The target is a cupin domain-containing protein with this sequence: MEIIRGRVPDTPTQERTGPFTGTAWGDHLLNTDDVAMSTVYFAPGARTFWHHHERGQLLTITSGEGLVVSRDGTVARVRAGDMVWTRPGEQHWHGACHDSFMAHTSTTLGATTWLEEVSCPDYTHANDGVTAE

The starting minibinder has this sequence: MKIYKVEVNEESGDIIFVAKSDDGTVNAALLDKDGNMFLVEEFDILGVPPDEVTEDVLEELVEEGKILSWRELDDDQ

This is the structural model for those sequences.
């Protein structure tokens, strides 16, 4: 059994330079053969590349507002308190809305396969779609 | 986009991020030692509204002992 206490004061939050667009940071929480856990913070407009996970990924949104987009056409706004389950092999991306920071904890099961970057026009299209609602 | 990372003091471990977009939009957030992020919308956490934060203001805050340090994050992504 392993208890995760949150940020350790003498372990600084790390800047994440790839595969992310925009400015993001993260804290590693757990890394085993079966599960990886981290907290990720996205500046406004920052987002992951397209990707998928061998056995799925759970996101728990802890702060701010973000968006999640799936290759199946799903575009959704997410906010603190929401959780997102991406199925094994489901190609998706996620990040902050253009006018908010966003933070989430991720629980990733199995290996991650990173795909292409999300272009600025594609990001803007998705963000405008959920903001107009 | 310009993002400032502000280290407030050693006791709290709080970090404040101030993001200034090219279109004039300003966003700020506080990240506490436990990993919680609080959006700073209209509150003046640094004693200065987020849209009034500049490098000169941040240097004054360091000189006054109100924050520990600051830096501009790399935005070449």
């Amino acid at each position: 059994m392993e208890i995760i206490r949150g940020r350790v004061p003498d372990t600084p939050t790390q800047e994440r330079t790839g595969p992310f667009t925009g400015t993001a940071w993260g804290d590693h929480l757990l890394n085993t053969d079966d599960v990886a856990m981290s907290t990720v913070y996205f500046a406004p407009g920052a987002r992951t590349f397209w990707h998928h996970h061998e056995r799925g990924q759970l996101l728990t949104i802890t702060s701010g507002e973000g968006l999640v987009v799936s290759r199946d056409g799903t575009v959704a706004r997410v906010r603190a308190g929401d959780m997102v389950w991406t199925r094994p092999g489901e190609q998706h991306w996620h990040g902050a809305c253009h006018d908010s920071f966003m933070a989430h904890t991720s629980t990733t099961l199995g290996a991650t396969t990173w795909l292409e970057e999300v272009s600025c026009p594609d990001y803007t299209h998705a963000n405008d779609g959920v903001t107009a609602e | 986009m310009k993002i400032y990372k502000v280290e407030v003091n050693e006791e709290s471990g709080d970090i404040i991020f101030v993001a200034k977009s090219d279109d004039g939009t300003v966003n700020a957030a506080l990240l506490d030692k436990d990993g919680n992020m609080f959006l700073v919308e209209e509150f003046d956490i640094l004693g200065v509204p987020p849209d009034e934060v500049t490098e000169d203001v941040l240097e004054e805050l360091v000189e006054e002992g109100k924050i520990l340090s600051w830096r501009e994050l790399d935005d070449d992504q």

All structures here, and all gains or losses in binding, are computed rather than measured.

Is Phe17Ala, in binder strand 2, predicted to strengthen or weaken binding?

The starting design cannot be placed reliably on the target, so Phe17 has no contacts to describe. The substitution is predicted to strengthen binding, and the variant becomes the parent, the design on which further changes are made. Ala17 rests against target Phe101, suggesting that the smaller side chain leaves room for the two surfaces to meet.

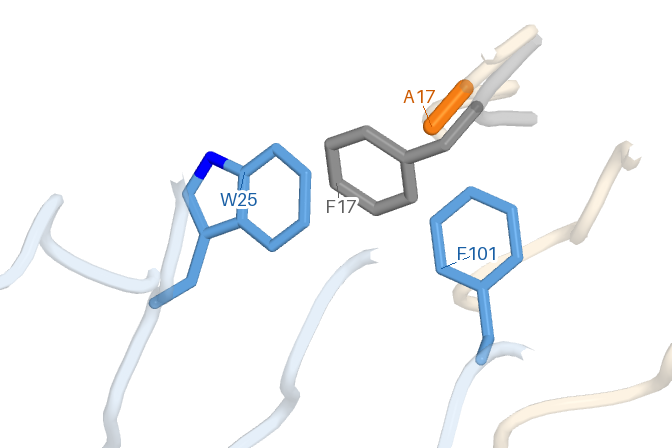
Phe17Ala, with the old side chain in gray, the new one in orange, and target Trp25 and Phe101 in blue. In every panel, a dashed line is a polar contact in that particular model; the text follows the consensus of the predictions, so the two can differ.

What happens with Leu39Phe in strand 4, where the leucine grazes target Ser63, Gly64, Ser100 and Phe101?

Predicted binding gets much weaker, so the parent stays. The variant has no dependable position on the target. A rigid aromatic ring may be too bulky to lie where leucine fits.

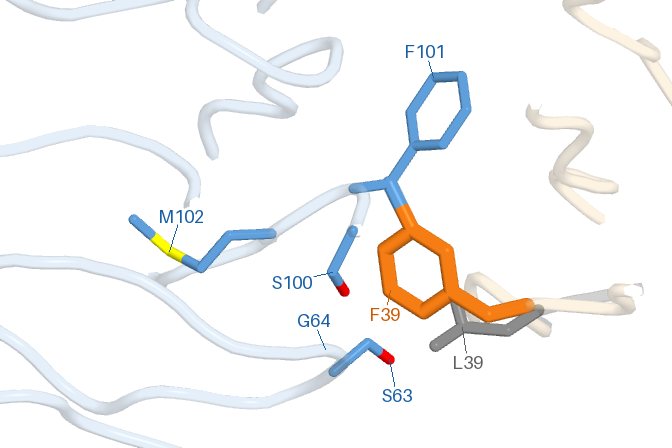
Leu39Phe beside target Ser63, Gly64, Ser100, Phe101 and Met102.

How does Asp75Glu compare with the parent, whose strand 5 aspartate hydrogen-bonds to both the backbone and side chain of target Thr23?

It falls short in predicted affinity and is dropped. No reliable complex emerges. Glutamate keeps the charge but adds a methylene group, which probably carries the carboxylate past the position those bonds require.

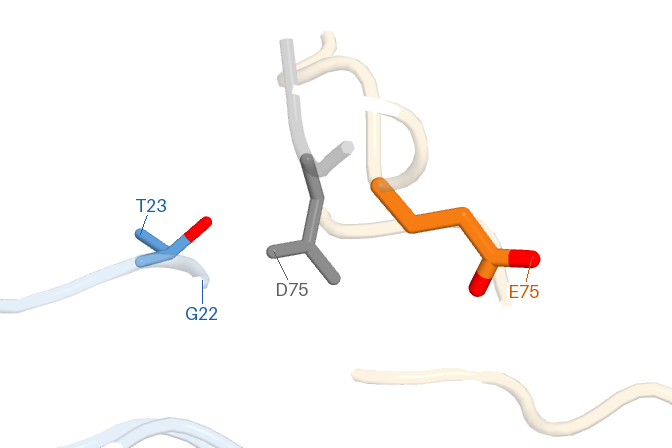
Asp75Glu with target Gly22 and Thr23.

Is the target predicted to be bound less tightly after Leu73Tyr, which replaces a strand 5 leucine lying against target Trp25?

No, the prediction is for much tighter binding, and this becomes the parent. Tyr73 hydrogen-bonds to target Glu15 and Trp25 and packs against both, as well as Thr23. A ring tipped with a hydroxyl seems well suited to this partly aromatic, partly polar patch.

Elsewhere, binder Lys5 and Ala17 now meet target Trp25, and the binder's Gly13 backbone bonds to target Arg7. Binder Asn27, Gly35 and Gln77 lose their respective interactions with target Asp99, Tyr41 and Gly22.

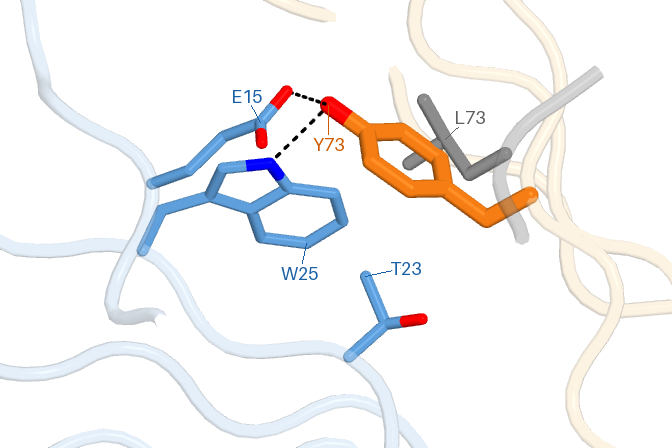
Leu73Tyr among target Glu15, Thr23 and Trp25.

Would Lys5Arg with Lys33Glu be a step backward for this binder?

Lys5, in strand 1, leans on target Trp25, while Lys33, in a loop, brushes target Arg7. The pair is a predicted step forward, and both substitutions are kept. Arg5 stays against Trp25 and adds a hydrogen bond to the backbone of target Thr13, whereas Glu33 only skims target Arg7, Val8 and Pro9. The new bond is a plausible contributor, but the two effects cannot be separated here.

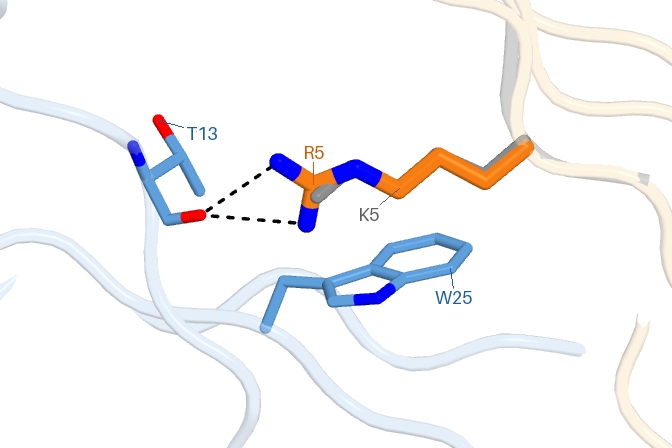
Lys5Arg with target Thr13 and Trp25.

Is Glu33Ile, at that loop position skimming target Arg7, Val8 and Pro9, predicted to strengthen or weaken binding?

Neither; predicted binding stays about the same, and the parent keeps Glu33. Ile33 makes only glancing contact with target Arg7. The position probably lies too far out for the choice between an acidic and a hydrophobic side chain to matter much.

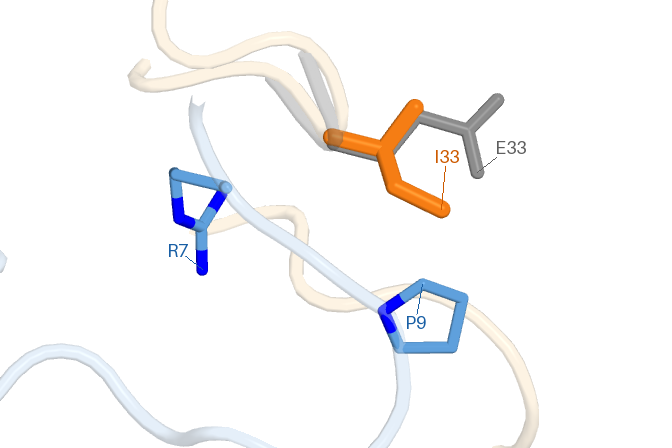
Glu33Ile near target Arg7 and Pro9.

What happens if we combine Ala19Ile and Asp75His?

Ala19, in strand 2, sits against target Pro44 and Phe101, while Asp75 touches target Gly22 and hydrogen-bonds to Thr23. Modelled binding gets far weaker, and the pair is discarded. The binder no longer docks convincingly. Isoleucine could crowd a close fit, and histidine could disrupt the aspartate's bonds; either or both may be responsible.

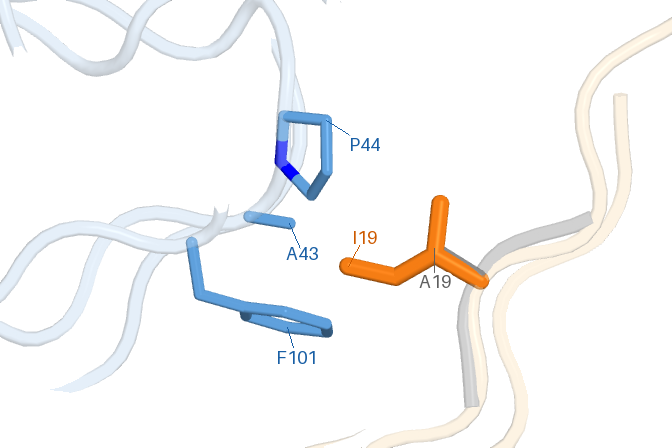
Ala19Ile laid onto the parent's pose, with target Ala43, Pro44 and Phe101.

How does Val18Trp compare with the parent, in which this strand 2 valine scarcely reaches target Phe101?

It falls far short in predicted affinity and is set aside. No trustworthy binding arrangement is found, which the faint original contact does not explain. Side chains alternate sides along a strand, so Val18 may face the binder's core, where tryptophan could disturb the fold.

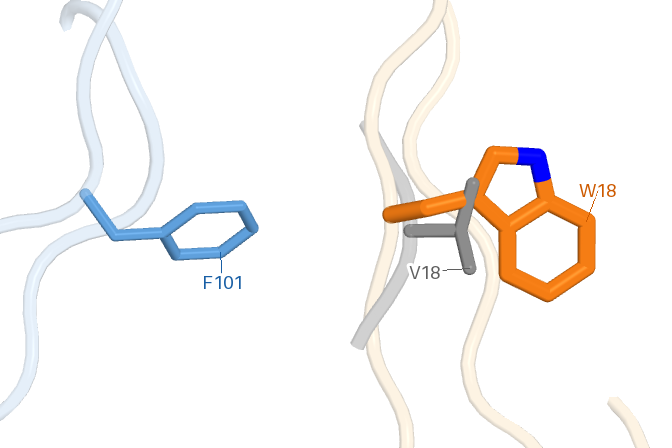
Val18Trp with target Phe101.

Is the target expected to be bound less tightly after Gly13Trp and Ala19Trp?

Gly13, in a loop, bonds through its backbone to target Arg7, and Ala19 meets target Pro44 and Phe101. With both replaced, binding is predicted to be much looser, so the parent stands. The variant's placement is uncertain. The loop may need glycine's flexibility, or position 19 may lack room for an indole ring, but neither change is tested alone.

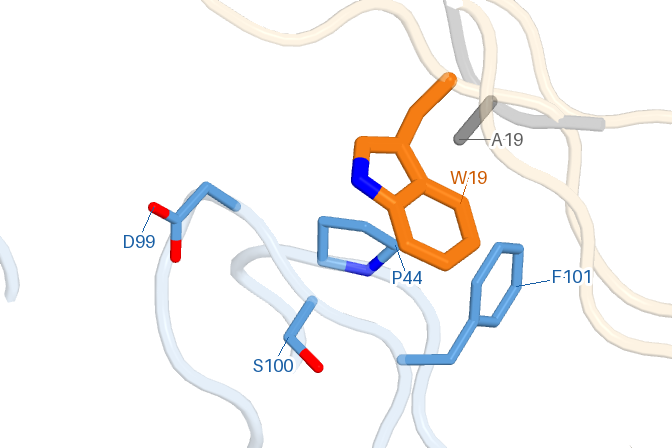
Ala19Trp laid onto the parent's pose, with target Pro44, Asp99, Ser100 and Phe101.

Would Arg5Tyr with Asn27Ser be a step backward, given that Arg5 engages target Trp25 and the Thr13 backbone, and Asn27, in strand 3, lies against target Pro44 and Phe101?

Yes, predicted binding worsens, and neither is kept. Tyr5 still touches Trp25 but lacks the bond to Thr13. Ser27 retains Phe101 and trades Pro44 for a hydrogen bond to the backbone of target Asp99. Binder Ala17 also parts from Trp25, and binder Arg71 loses its salt bridge to target Glu15. These losses apparently outweigh the new bond, though each substitution's share is unclear.

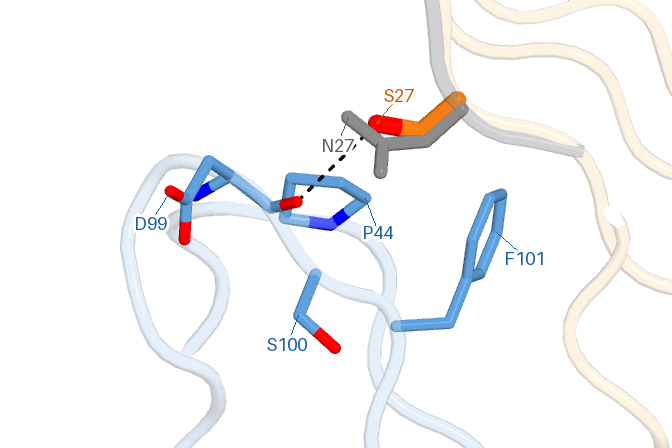
Asn27Ser beside target Pro44, Asp99, Ser100 and Phe101.

Is Arg5Leu alone, replacing the arginine that reaches target Thr13 and Trp25, predicted to strengthen or weaken binding?

It is predicted to weaken it greatly, so Arg5 stays. Leucine preserves the Trp25 contact, but its side chain cannot hydrogen-bond to Thr13. The salt bridge from binder Arg71 to target Glu15 disappears, as does the bond from binder Tyr73 to Trp25. Since tyrosine at position 5 also goes with loss of that bridge, arginine may help hold this whole region in alignment.

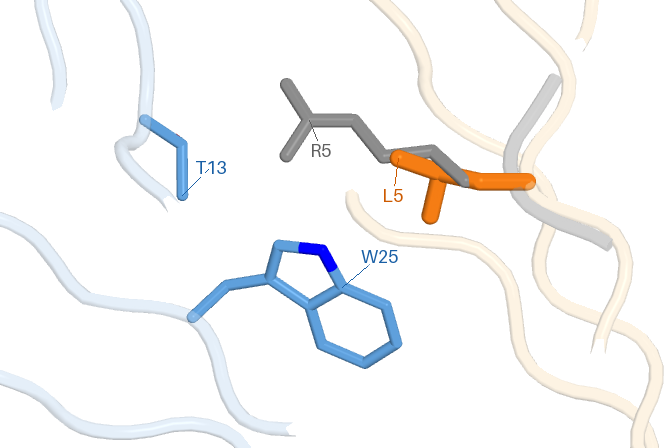
Arg5Leu with target Thr13 and Trp25.

What happens with Ala28Tyr and Gly35Pro, where Ala28 in strand 3 just brushes target Phe101, and Gly35 in strand 4 grazes target Arg7 and Tyr41?

Computed binding gets much weaker, and the parent is unchanged. There is no credible complex to inspect. With such light original contacts, the cause may lie within the binder: tyrosine adds considerable bulk, and proline removes a backbone hydrogen-bond donor and often distorts strands.

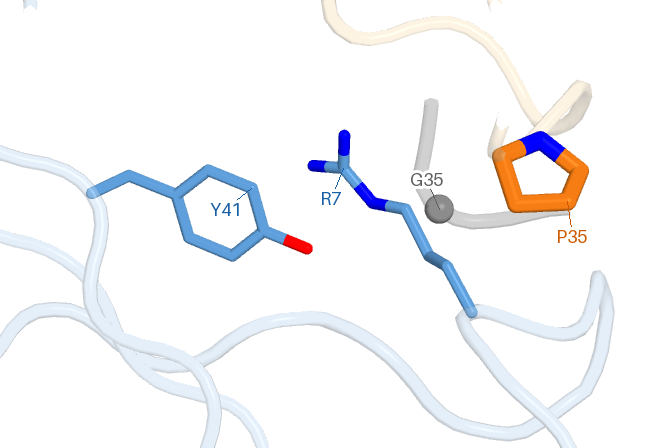
Gly35Pro near target Arg7 and Tyr41.

How does a variant with Ala19Val and Met37Gln compare with the parent?

Ala19 adjoins target Pro44 and Phe101. Met37, in strand 4, nestles among target Tyr41, Ser63, Phe101, Met102 and Ala103, and its backbone bonds to Ser63. The variant falls far short in expected affinity and is dropped. It finds no settled position on the target. Glutamine's polar amide probably suits this largely hydrophobic site poorly, although a branched valine at position 19 could also interfere.

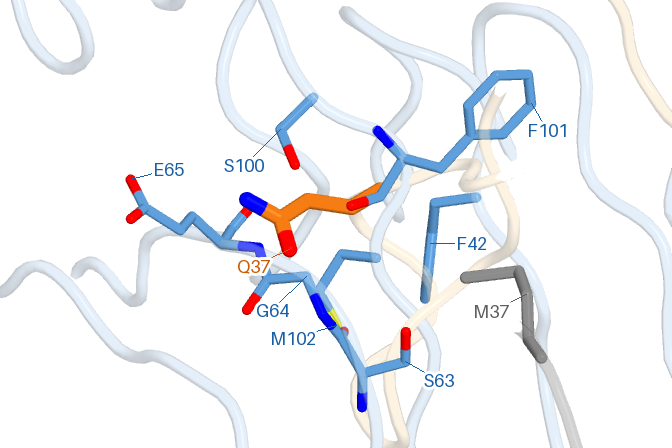
Met37Gln laid onto the parent's pose, with target residues including Ser63, Phe101 and Met102.

Is the target predicted to be bound less tightly after Asp14Glu and Tyr73Arg?

Asp14, in a loop, lightly touches target Arg7, while Tyr73 bonds to target Glu15 and Trp25 and rests on both and on Thr23. Far looser binding is predicted for the variant, and the parent stays. Glu14 has no consistent target contact. Arg73 forms a salt bridge with Glu15 and still meets Thr23, but loses Trp25. The binder's Gly35 backbone gains a bond to target Tyr41, and binder Gln77 leaves target Gly45. The salt bridge may be poor compensation for tyrosine's hold on Trp25, though Asp14Glu could contribute too.

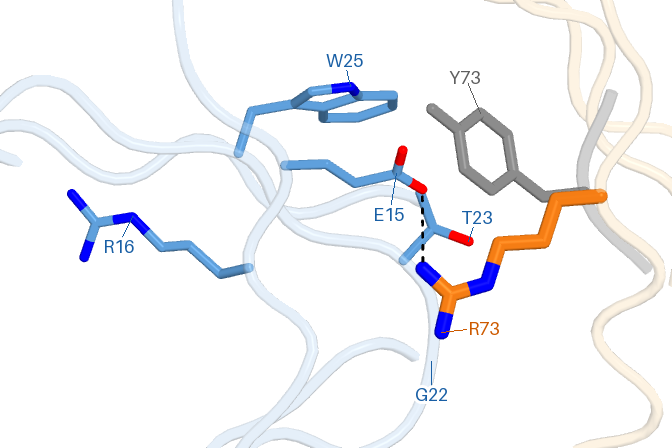
Tyr73Arg with target Glu15, Arg16, Gly22, Thr23 and Trp25.

Would Ala28Trp with Asp32Tyr be a step backward in strand 3, where Ala28 skims target Phe101 and the Asp32 backbone bonds to target Arg7?

Yes, predicted binding worsens sharply, and both are discarded. The binder cannot be positioned with confidence. Both variants with a large aromatic at position 28 fare this way, which hints at limited space, but each carries a second substitution.

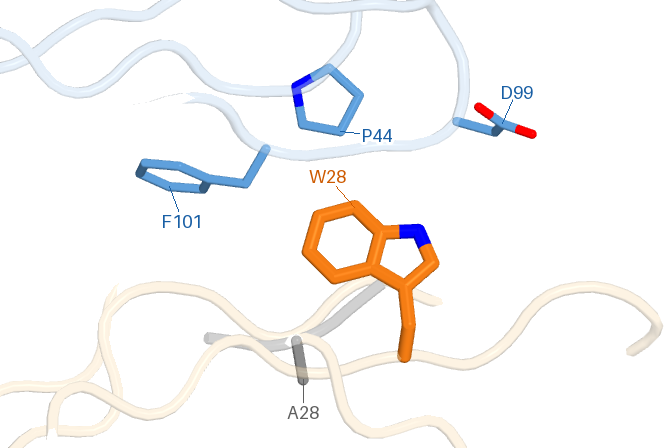
Ala28Trp with target Pro44, Asp99 and Phe101.

Is Leu31Ile, at a strand 3 position lying against target Arg7 and Tyr41, predicted to strengthen or weaken binding?

It is predicted to strengthen it, and the variant becomes the parent. Ile31 touches the same target residues, while binder Gln77 loses a hydrogen bond to target Arg47, so the contacts do not explain the gain. Isoleucine's general preference for beta strands may play a part.

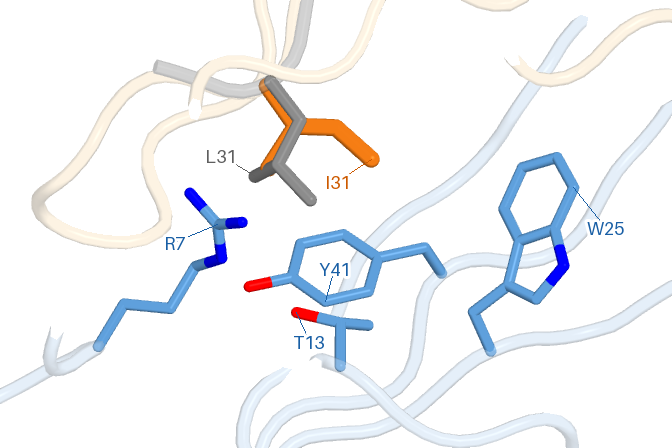
Leu31Ile with target Arg7, Thr13, Trp25 and Tyr41.

What happens if we go with Arg71Lys and Gln77Asn?

Arg71, in strand 5, forms a salt bridge with target Glu15, and the binder's terminal Gln77 grazes target Arg47 and Cys120. Predicted binding is roughly unchanged, so the parent is retained. Lys71 preserves the bridge, while Asn77 bonds to the backbones of target Pro44 and Gly45 and rests against Gly45. Either positive side chain appears adequate at position 71, although opposing effects of the two substitutions could cancel.

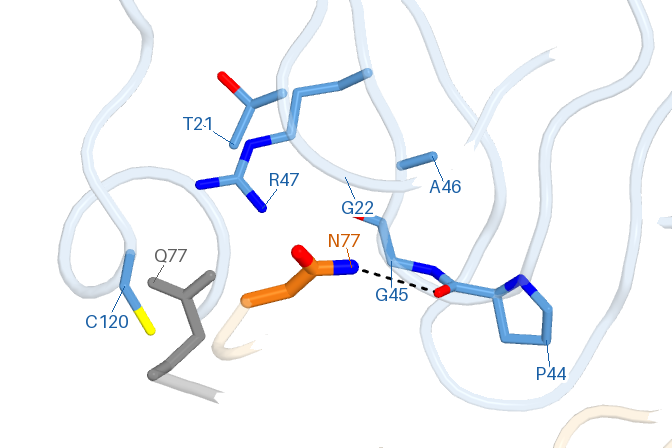
Gln77Asn, with the parent laid onto the variant's pose, near target residues including Pro44, Gly45, Arg47 and Cys120.

Which design comes out best overall?

It carries Phe17Ala, Leu73Tyr, Lys5Arg, Lys33Glu and Leu31Ile, has a confidently modelled interface, and is predicted to bind far better than the start.

Its sequence is: MKIYRVEVNEESGDIIAVAKSDDGTVNAALIDEDGNMFLVEEFDILGVPPDEVTEDVLEELVEEGKILSWREYDDDQ

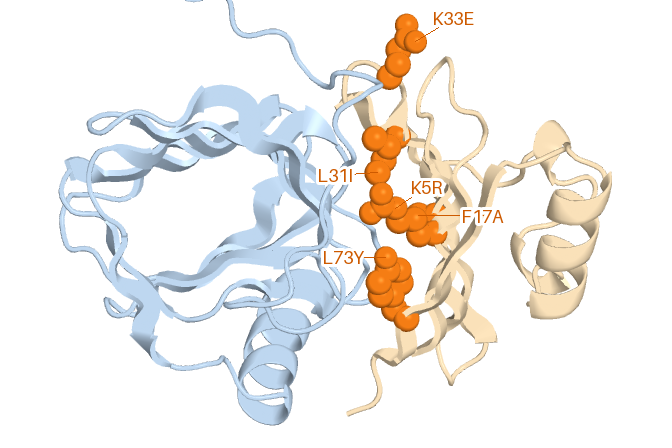
The whole final complex, with the target in pale blue, the binder in pale orange, and side chains that differ from the start as orange spheres.

What does this target want from a binder?

Around target Phe101, the predictions favor small side chains beside a longer hydrophobic one. Alanine is preferred to phenylalanine at binder position 17, with Ala19, Asn27 and Ala29 sharing that surface and Met37 reaching among target Tyr41, Phe101 and their neighbours. Isoleucine is preferred to leucine at binder position 31, against target Arg7 and Tyr41.

Around target Trp25, they favor packing combined with well-placed polar groups. Binder Tyr73 bonds to target Glu15 and Trp25, binder Arg5 reaches the target's Thr13 backbone, and the short carboxylate of binder Asp75 holds target Thr23. A positive residue at binder position 71 pairs with Glu15, and the backbones of binder Gly13 and Asp32 engage target Arg7. Binder position 33, and possibly 77, looks more forgiving.

The predictions disfavor phenylalanine at binder position 39, tryptophan at 18, leucine at 5 and a longer acid at 75. Larger residues at 19 or 28, proline at 35, glutamine at 37 and arginine at 73 also look best avoided, though that evidence comes only from paired substitutions.